# Shaping a minibinder for yeast PSF1

The target is PSF1, a subunit of the GINS DNA replication complex in Saccharomyces cerevisiae: MYGDLGNKLVLEAKRTKQLYARSNQDVNLPMYHEDIIRNILKEVSNLRKNTEYLKEQQQLGMLDDKVAKCQYFVTLLCMERNKRCLLAYQRLRTDILDSMAWNNNGLDLMSSITFSQQDTNNLSHQEQEYLKEYCDLITDLKSGDLVDIDLSGSLVPPSDVFIDVRVLKDAGEIQTEYGVFNLIKDSQFFVRQSDVERLIQQGYLQKI

The starting design is a 68-residue minibinder: GNPPERMVRAWLEDEAFHEMLRSESREQLEWYVFVMRDFVEYLEEKGASEETVELYRRFLELFERYAQ

This is the structural model for those sequences.
């Protein structure tokens, strides 16, 4: 069934994040499921091809317009659900990586005695690069202008790359890298934190 | 059964799908309601089976629940 693989990934990531939080950060990430992700992306590609096929059948008069509209609608929902599952999987794993980097005070975690070769092999190549760059960033923040600021007490990363937000007050339209968003009270959207930090500070958005 | 019906039937109880609906804006959910209400009406006019009409009516009711 479409979407079962995405659900499996998200449930694994949620369980891992809960265990990491409860075990004093003693739980490492399980293997990055590149094969499952590839299959989900193939599922999305096949769904898109199916919409193109349905358009051709409709144009040839071989498919009722109302039936075609329903099939387009269901196909679009499948694609959206799969995309949300993949984004959630990546976010949950990145949240754990951020926490690991902060708990190791920005030192190169993958060089640590406590971070095994298997722990490294469980990360995707992109995750390994991310972790190294994030650790370097933490080191830079601690080594200079921030000596008198306590950064070591937080288990929460200072910022997320993408966050879910709820609109608390109507704020008009904002331009982001990913498009124009109309900020209507009670709407929710997934955005880059740097694009909306000011609006959160001003009370227009709430991080979920 | 055709693929849309099987997918709709699975989604009525799918937690990930319900989470998706919880995160959607009211305007988007109202659009889902509009599309599905139109389709249920079409199925009734075309004389589709009671089972098929009821399946899509349950789907419509799901969107209406989250649109409130």
């Amino acid at each position: 069934m479409y979407g079962d693989l995405g659900n499996k990934l998200v449930l694994e990531a949620k369980r891992t994040k809960q265990l990491y939080a409860r075990s004093n950060q003693d739980v490492n990430l399980p293997m990055y499921h590149e094969d499952i992700i590839r299959n989900i992306l193939k599922e999305v590609s096949n769904l898109r091809k199916n919409t193109e096929y349905l358009k051709e059948q409709q144009q040839l008069g071989m498919l009722d317009d109302k039936v075609a509209k329903c099939q387009y609608f269901v196909t679009l929902l499948c694609m959206e659900r799969n995309k949300r599952c993949l984004l959630a999987y990546q976010r949950l794993r990145t949240d754990i990586l951020d926490s690991m980097a902060w708990n190791n005070n920005g030192l190169d975690l993958m060089s640590s005695i406590t971070f095994s070769q298997q722990d490294t092999n469980n990360l995707s190549h992109q995750e390994q690069e991310y972790l190294k760059e994030y650790c370097d960033l933490i080191t830079d923040l601690k080594s200079g202008d921030l000596v008198d600021i306590d950064l070591s007490g937080s288990l929460v990363p200072p910022s997320d790359v993408f966050i879910d937000v709820r609109v608390l007050k109507d704020a008009g339209e904002i331009q982001t890298e990913y498009g124009v968003f109309n900020l209507i009270k009670d709407s929710q959207f997934f955005v880059r934190q740097s694009d909306v930090e000011r609006l959160i500070q001003q009370g227009y958005l709430q991080k979920i | 059964g055709n693929p849309p019906e099987r997918m709709v039937r699975a989604w009525l109880e799918d937690e990930a799908f319900h989470e998706m609906l919880r995160s959607e804006s009211r305007e988007q959910l109202e659009w889902y309601v509009f599309v599905m209400r139109d389709f249920v009406e079409y199925l009734e006019e075309k004389g589709a089976s009671e089972e098929t009409v009821e399946l899509y009516r349950r789907f419509l009711e799901l969107f209406e629940r989250y649109a409130q």

The site runs mainly along one target helix. Its hydrophobic middle (C70, F73, V74, L77, C78) lies between two charged ends, with D64 and K66 at one and E80, R81 and R84 at the other. All four binder helices touch it.

Every structure and effect described here is computed, with nothing measured at the bench. Each trial modifies the current lead, the best design so far, and is judged against it. Substitutions are always in the binder, and target residues are marked as such.

## Helix 2 and its surroundings

Problem 1: A16 grazes target N7, R81 and C85, while K46 brushes target D64. What do A16N and K46Y do?

Solution: The pair is predicted to be strongly deleterious. The binder can no longer be placed reliably, so there are no contacts to explain why.

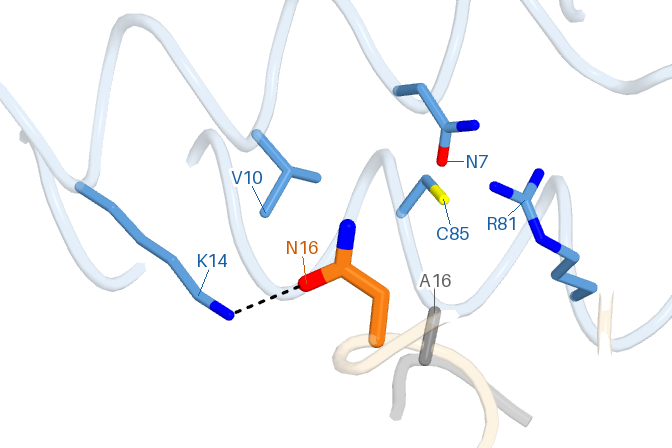
A16N beside target N7, K14, R81 and C85, with the old side chain gray, the new one orange and target residues blue. Only one of the repeated predictions is pictured each time, with dashes for its possible hydrogen bonds; the description keeps to bonds found in a majority of the models.

Problem 2: S23 hydrogen-bonds to target R84. E24 forms a salt bridge with that arginine but sits near target E80, a like charge. What about S23R with E24Q?

Solution: The prediction is deleterious. The binder shifts position, leaving R23 without a partner and Q24 skimming target V67 and Q71. Losing both links to target R84 may unseat it.

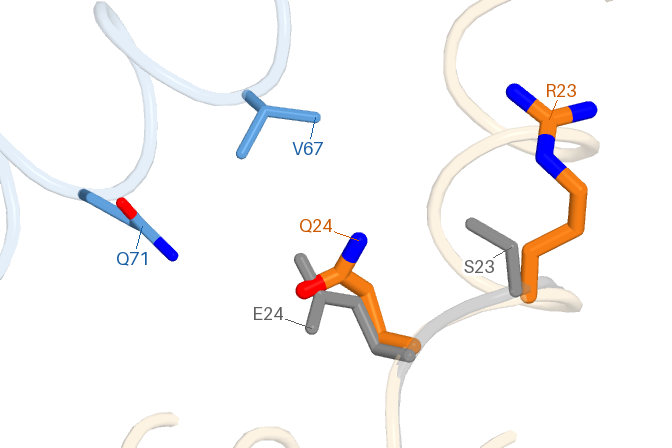
S23R and E24Q with target V67 and Q71, the old binder overlaid on the new pose.

Problem 3: F17 rests against target L77 and R81, Y56 meets target C70, and S25 has no regular partner. How do F17W, S25Q and Y56L fare?

Solution: They are predicted to be severely deleterious, and no dependable binding arrangement emerges. Tryptophan may be too bulky at 17, though its effect is not isolated.

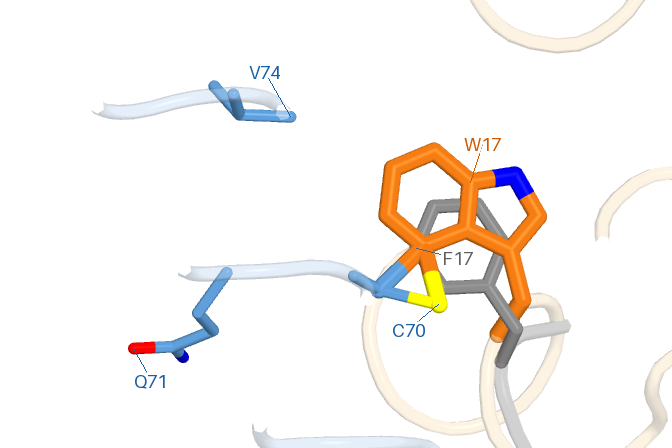
F17W with target C70, Q71 and V74, the old binder overlaid on the new pose.

Problem 4: P4 touches target Q71, A10 touches target M1, and E24 lies by target E80 and R84. What follows from P4T, A10M and E24K?

Solution: The set is predicted to be beneficial and becomes the current lead. T4 settles against target V74, M10 only grazes the target's N-terminus, and K24 forms a salt bridge with target E80. Turning repulsion into attraction could contribute, but the three substitutions share the credit.

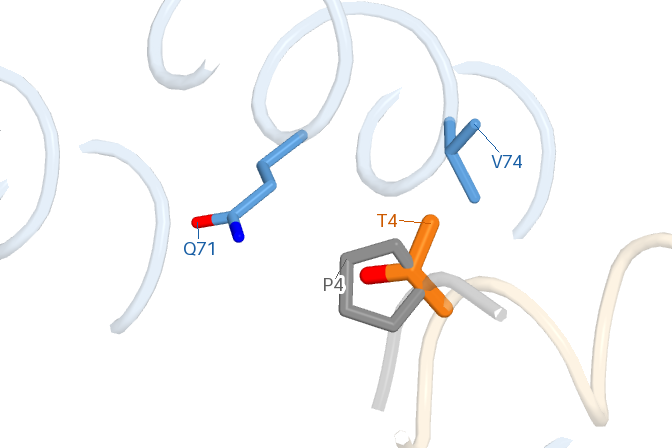
P4T beside target Q71 and V74.

Problem 5: A16 now leans on target R81, Y56 on target C70 and F63 on target F73. What happens with A16W, Y56D and F63M?

Solution: Together they are predicted to be deleterious. W16 reaches target V10, C85 and A88, and M63 keeps its partner, but D56 disengages and M20 loses target L77 and R81. The large indole may lever helix 2 out of place.

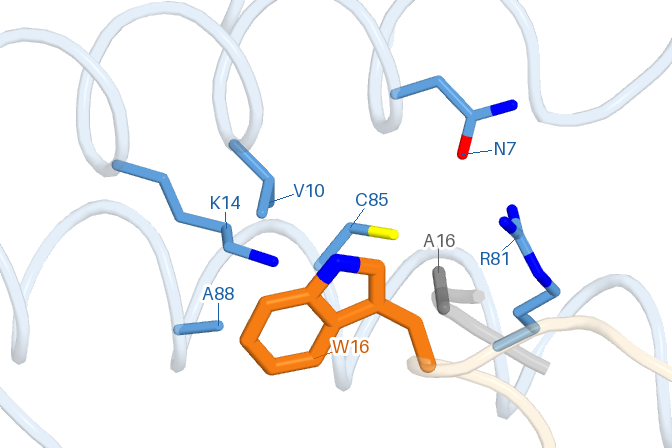
A16W among target V10, R81, C85 and A88.

## Facing the charged ends

Problem 6: M20 spans target L77, E80, R81 and R84, and K24 pairs with target E80. Y42 covers target D64, K66 and V67, hydrogen-bonding to the aspartate. What do M20D, K24E and Y42H change?

Solution: The predicted effect is neutral, so the lead stays. D20 and E24 engage target R84, and H42 keeps the hydrogen bond. New polar links, including K46 to target D64, may offset lost packing.

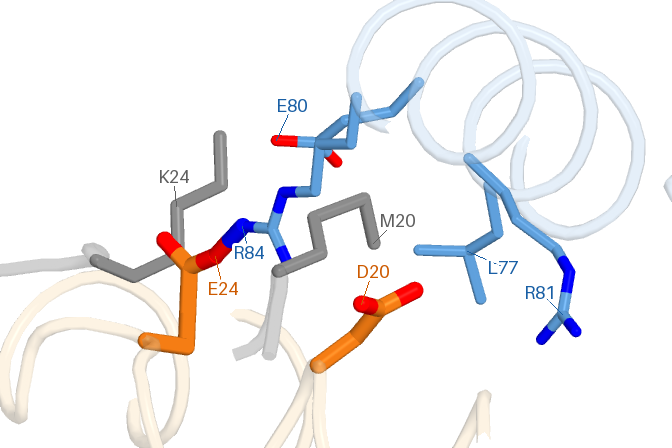
M20D and K24E beside target L77, E80, R81 and R84.

Problem 7: Near M20 and its broad contact patch, S23 bonds to target R84. At the far end, D38 pairs with target K66. What about M20E, S23W and D38W?

Solution: A strongly deleterious effect is predicted. E20 pairs with target R81 and W38 lies against target K66 and K69, while W23 finds no partner. Since an acid at 20 is tolerated in trial 6, the polar links lost at 23 and 38 are plausible causes.

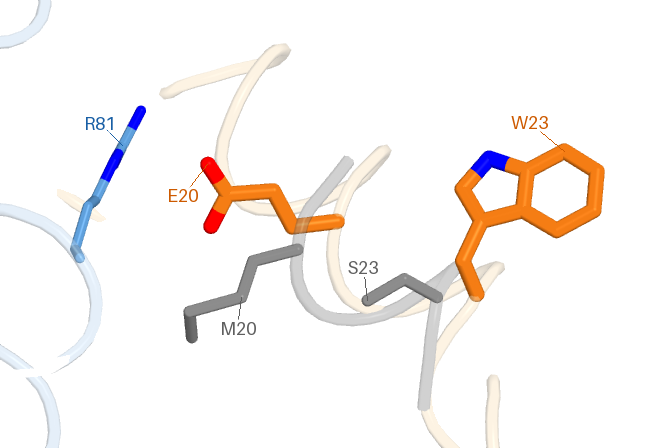
M20E and S23W with target R81, the old binder overlaid on the new pose.

Problem 8: M20 lies against the target's arginines, K24 pairs with target E80, and F39 covers target K66 and C70. How do M20K, K24H and F39L fare?

Solution: They are predicted to be sharply deleterious, leaving the binder's placement uncertain. Lysine at 20 may be repelled by target R81 and R84, and leucine offers less surface at 39.

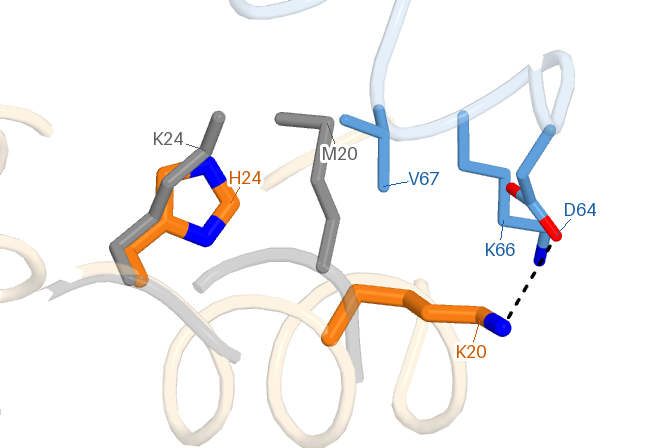
M20K and K24H with target D64, K66 and V67, the old binder overlaid on the new pose.

## Helix 1 and the hydrophobic middle

Problem 9: R6 brushes target M1, while R26 and T52 make no lasting target contact. What comes of R6E, R26P and T52A?

Solution: The trio is predicted to be neutral and is not kept. E6 hydrogen-bonds to target Y2, and the other two stay off the interface. That peripheral bond seems to add little.

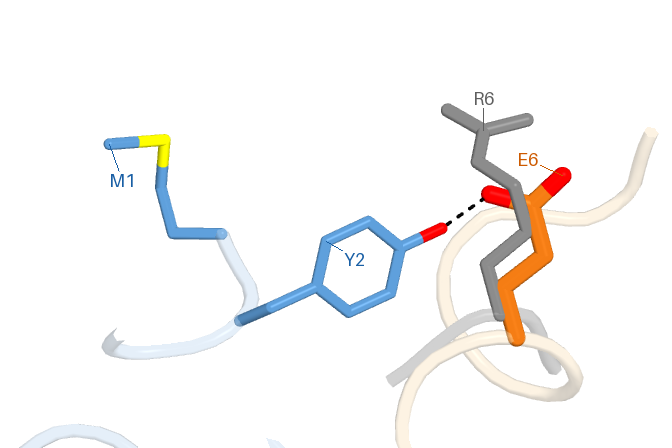
R6E near target M1 and Y2.

Problem 10: W11 stretches over target V74, L77, C78 and R81, whereas V53 is outside the interface. What do W11L and V53L do?

Solution: The prediction is beneficial, and both join the current lead. L11 touches only target C78 and L53 stays clear, but V8 now reaches target V74 and F59 reaches target L77. A smaller residue at 11 may let its neighbors close in, although L53 could also act through the binder's fold.

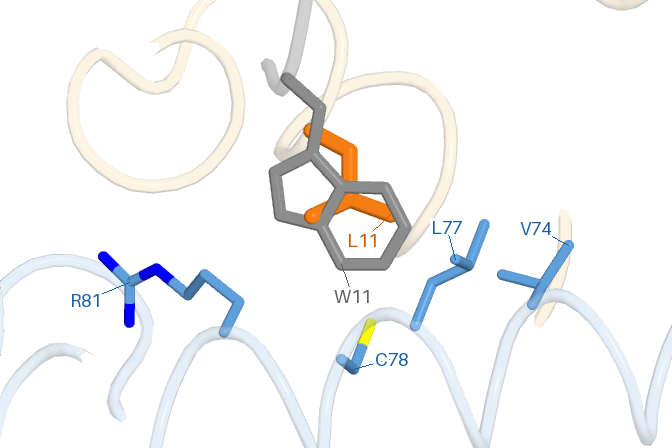
W11L against target V74, L77, C78 and R81.

Problem 11: Y42 hydrogen-bonds to target D64, F59 meets target L77, and F63 meets target F73. What about Y42F, F59L and F63Y?

Solution: This combination is predicted to be deleterious. F42 and Y63 keep their packing, but the hydrogen bond goes, L59 falls short of the target, and V35 and M36 lose target F73. Thinner coverage of the middle is a likely reason.

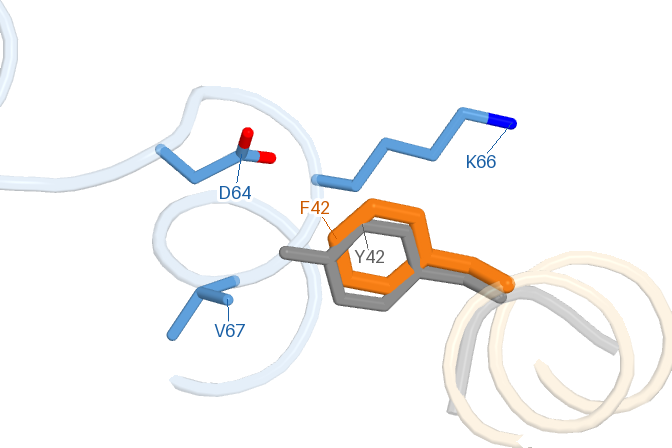
Y42F beside target D64, K66 and V67.

## Around the target's arginines

Problem 12: D14 hydrogen-bonds to target N7 and forms a salt bridge with target R81. F17 covers that arginine and target L77. What follows from D14L and F17V?

Solution: A deleterious effect is predicted. L14 touches the same partners without polar bonds, and V17 keeps only target R81. Lost charge pairing and shorter reach may both matter.

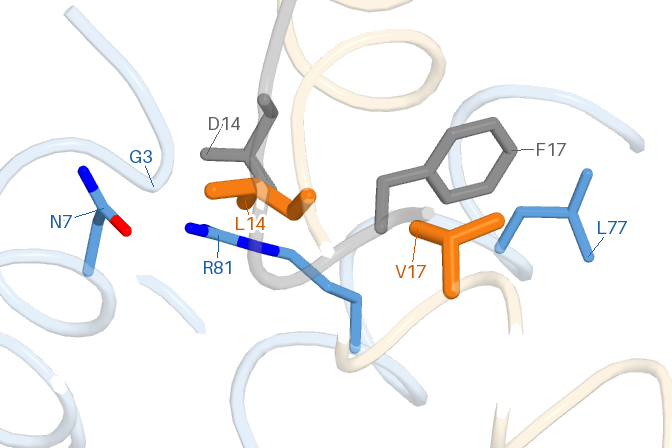
D14L and F17V with target G3, N7, L77 and R81.

Problem 13: R6 now lacks a partner, K24 pairs with target E80, and W31 leans on target F73. How do R6E, K24M and W31R fare?

Solution: They are predicted to be neutral, and the lead stands. None of the new residues holds a target contact, while V35 gains target K69 and F63 gains target L77. The salt bridge and the tryptophan both look dispensable here.

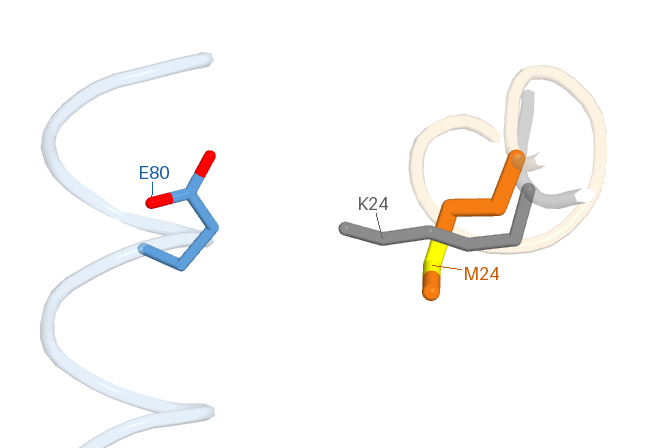
K24M near target E80.

Problem 14: M20 extends from target L77 to target R84, which also bonds to S23. What happens with M20H and S23Q?

Solution: The pair is predicted to be deleterious, though with some doubt. Both new residues hydrogen-bond to target R84, but H20 misses target L77 and R81, and K24 loses its salt bridge. The extra bond may not repay those losses.

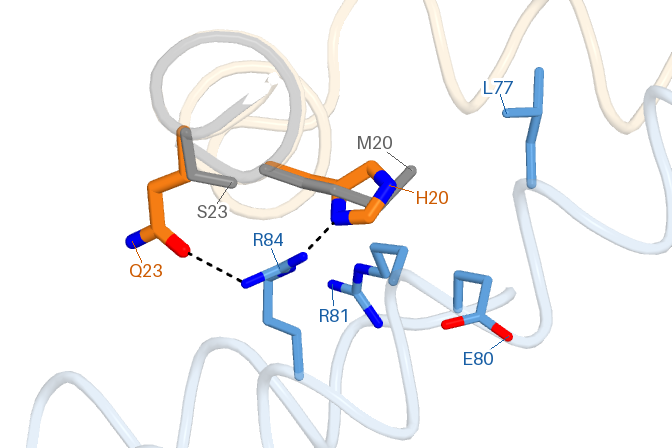
M20H and S23Q beside target L77, E80, R81 and R84.

Problem 15: A16 touches target R81 and makes a backbone hydrogen bond with target N7. K24 pairs with target E80, and W31 meets target F73. What do A16V, K24M and W31F do?

Solution: The prediction is neutral, so none is retained. V16 nestles against target R81, R84 and C85, while M24 and F31 disengage. There appears to be room for a modest hydrophobic group at 16.

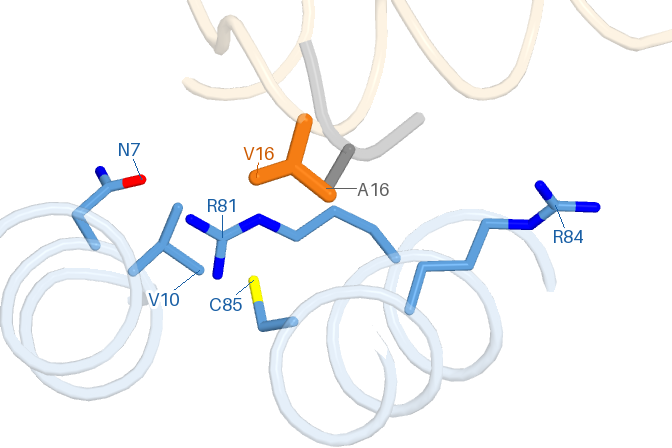
A16V among target N7, R81, R84 and C85.

Problem 16: With R6 unpartnered and A16 against target N7 and R81, what comes of R6E and A16P?

Solution: These are predicted to be neutral and are set aside. E6 stays free, and P16 meets target R81 and C85. Proline probably fits because it sits at the start of helix 2, where its missing backbone NH costs little.

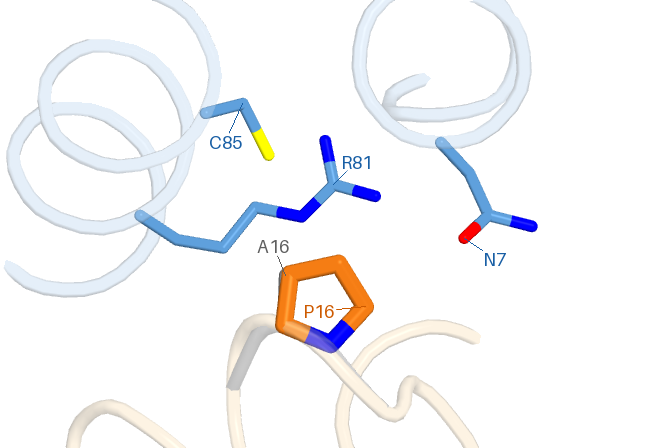
A16P with target N7, R81 and C85, the old binder overlaid on the new pose.

## Helix 3 over target F73

Problem 17: W31 and V35 both touch target F73, and Q28 has no regular partner. What about Q28E, W31R and V35I?

Solution: The set is predicted to be beneficial and gives a new current lead. I35 spans target K69 and F73, while E28 and R31 make no lasting target contact. Isoleucine's extra carbon may improve the fit, though the new charges could also help indirectly.

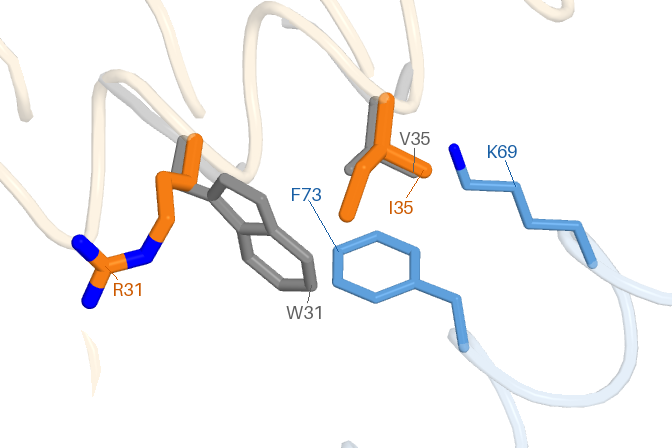
V35I and W31R near target K69 and F73.

Problem 18: Y32 covers target F73 and L77, I35 covers target K69 and F73, and Y56 meets target C70. How do Y32M, I35T and Y56V fare?

Solution: Their predicted effect is neutral, leaving the lead in place. M32 and T35 keep only target F73, and V56 disengages. F63 and M7 gain contacts that may compensate, so isoleucine at 35 does not seem essential.

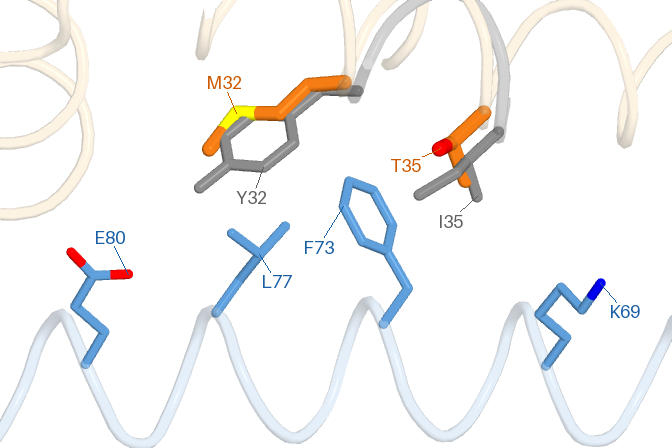
Y32M and I35T with target K69, F73, L77 and E80.

Problem 19: L11 touches target C78, and Y32 lies across target F73 and L77. What do L11M and Y32I change?

Solution: The pair is predicted to be neutral and is not adopted. I32 gives up target L77, but M11 and F63 pick it up, which suggests that several positions can cover this leucine.

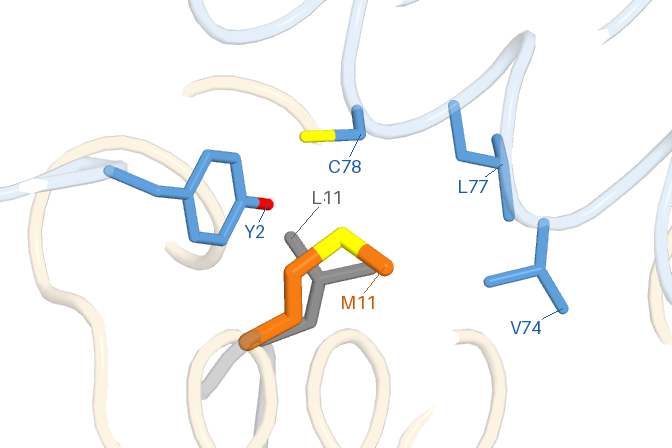
L11M among target Y2, V74, L77 and C78.

## What PSF1 wants from a binder

The best design comes from trial 17 and is predicted to be far better than the start. It carries P4T, A10M, W11L, E24K, Q28E, W31R, V35I and V53L.

Final sequence: GNPTERMVRMLLEDEAFHEMLRSKSREELERYVFIMRDFVEYLEEKGASEETLELYRRFLELFERYAQ

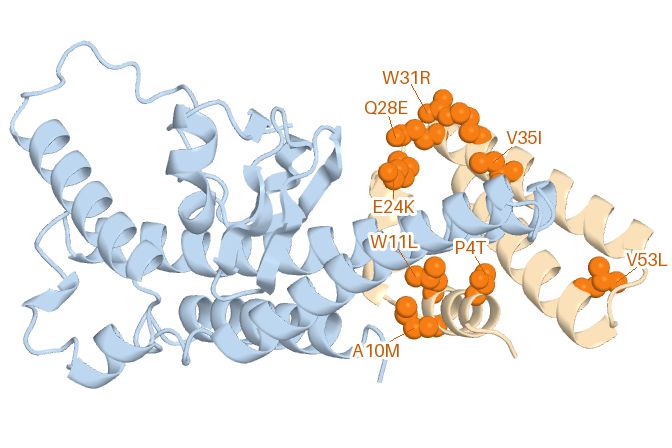
The final complex, with the target pale blue, the binder pale orange and side chains that differ from the start as orange spheres.

The predictions favor broad hydrophobic coverage of the target helix. Binder M7, V8 and L11 cover target V74 and C78, while binder F17, M20, Y32 and F59 surround target L77. Binder Y32, I35, M36 and F63 enclose target F73, and binder F39 lies over target C70. Fit seems to count for more than bulk: leucine or methionine serves at 11, alanine, valine or proline suits 16, and 31 needs no aromatic ring.

At the charged ends, the favored designs keep complementary polar groups. Aspartates at 14 and 38 pair with target R81 and K66, respectively, serine at 23 bonds to target R84, and tyrosine or histidine at 42 faces target D64. Position 24 is more forgiving, accepting lysine, methionine or, alongside other changes, glutamate.

The warnings are tentative because every substitution is tested in company. Still, the predictions disfavor designs that resize F17, shrink F39 or F59, replace S23, or trade either aspartate for a hydrophobic residue, as well as those that put asparagine or tryptophan at 16 or lysine at 20, beside the target's arginines.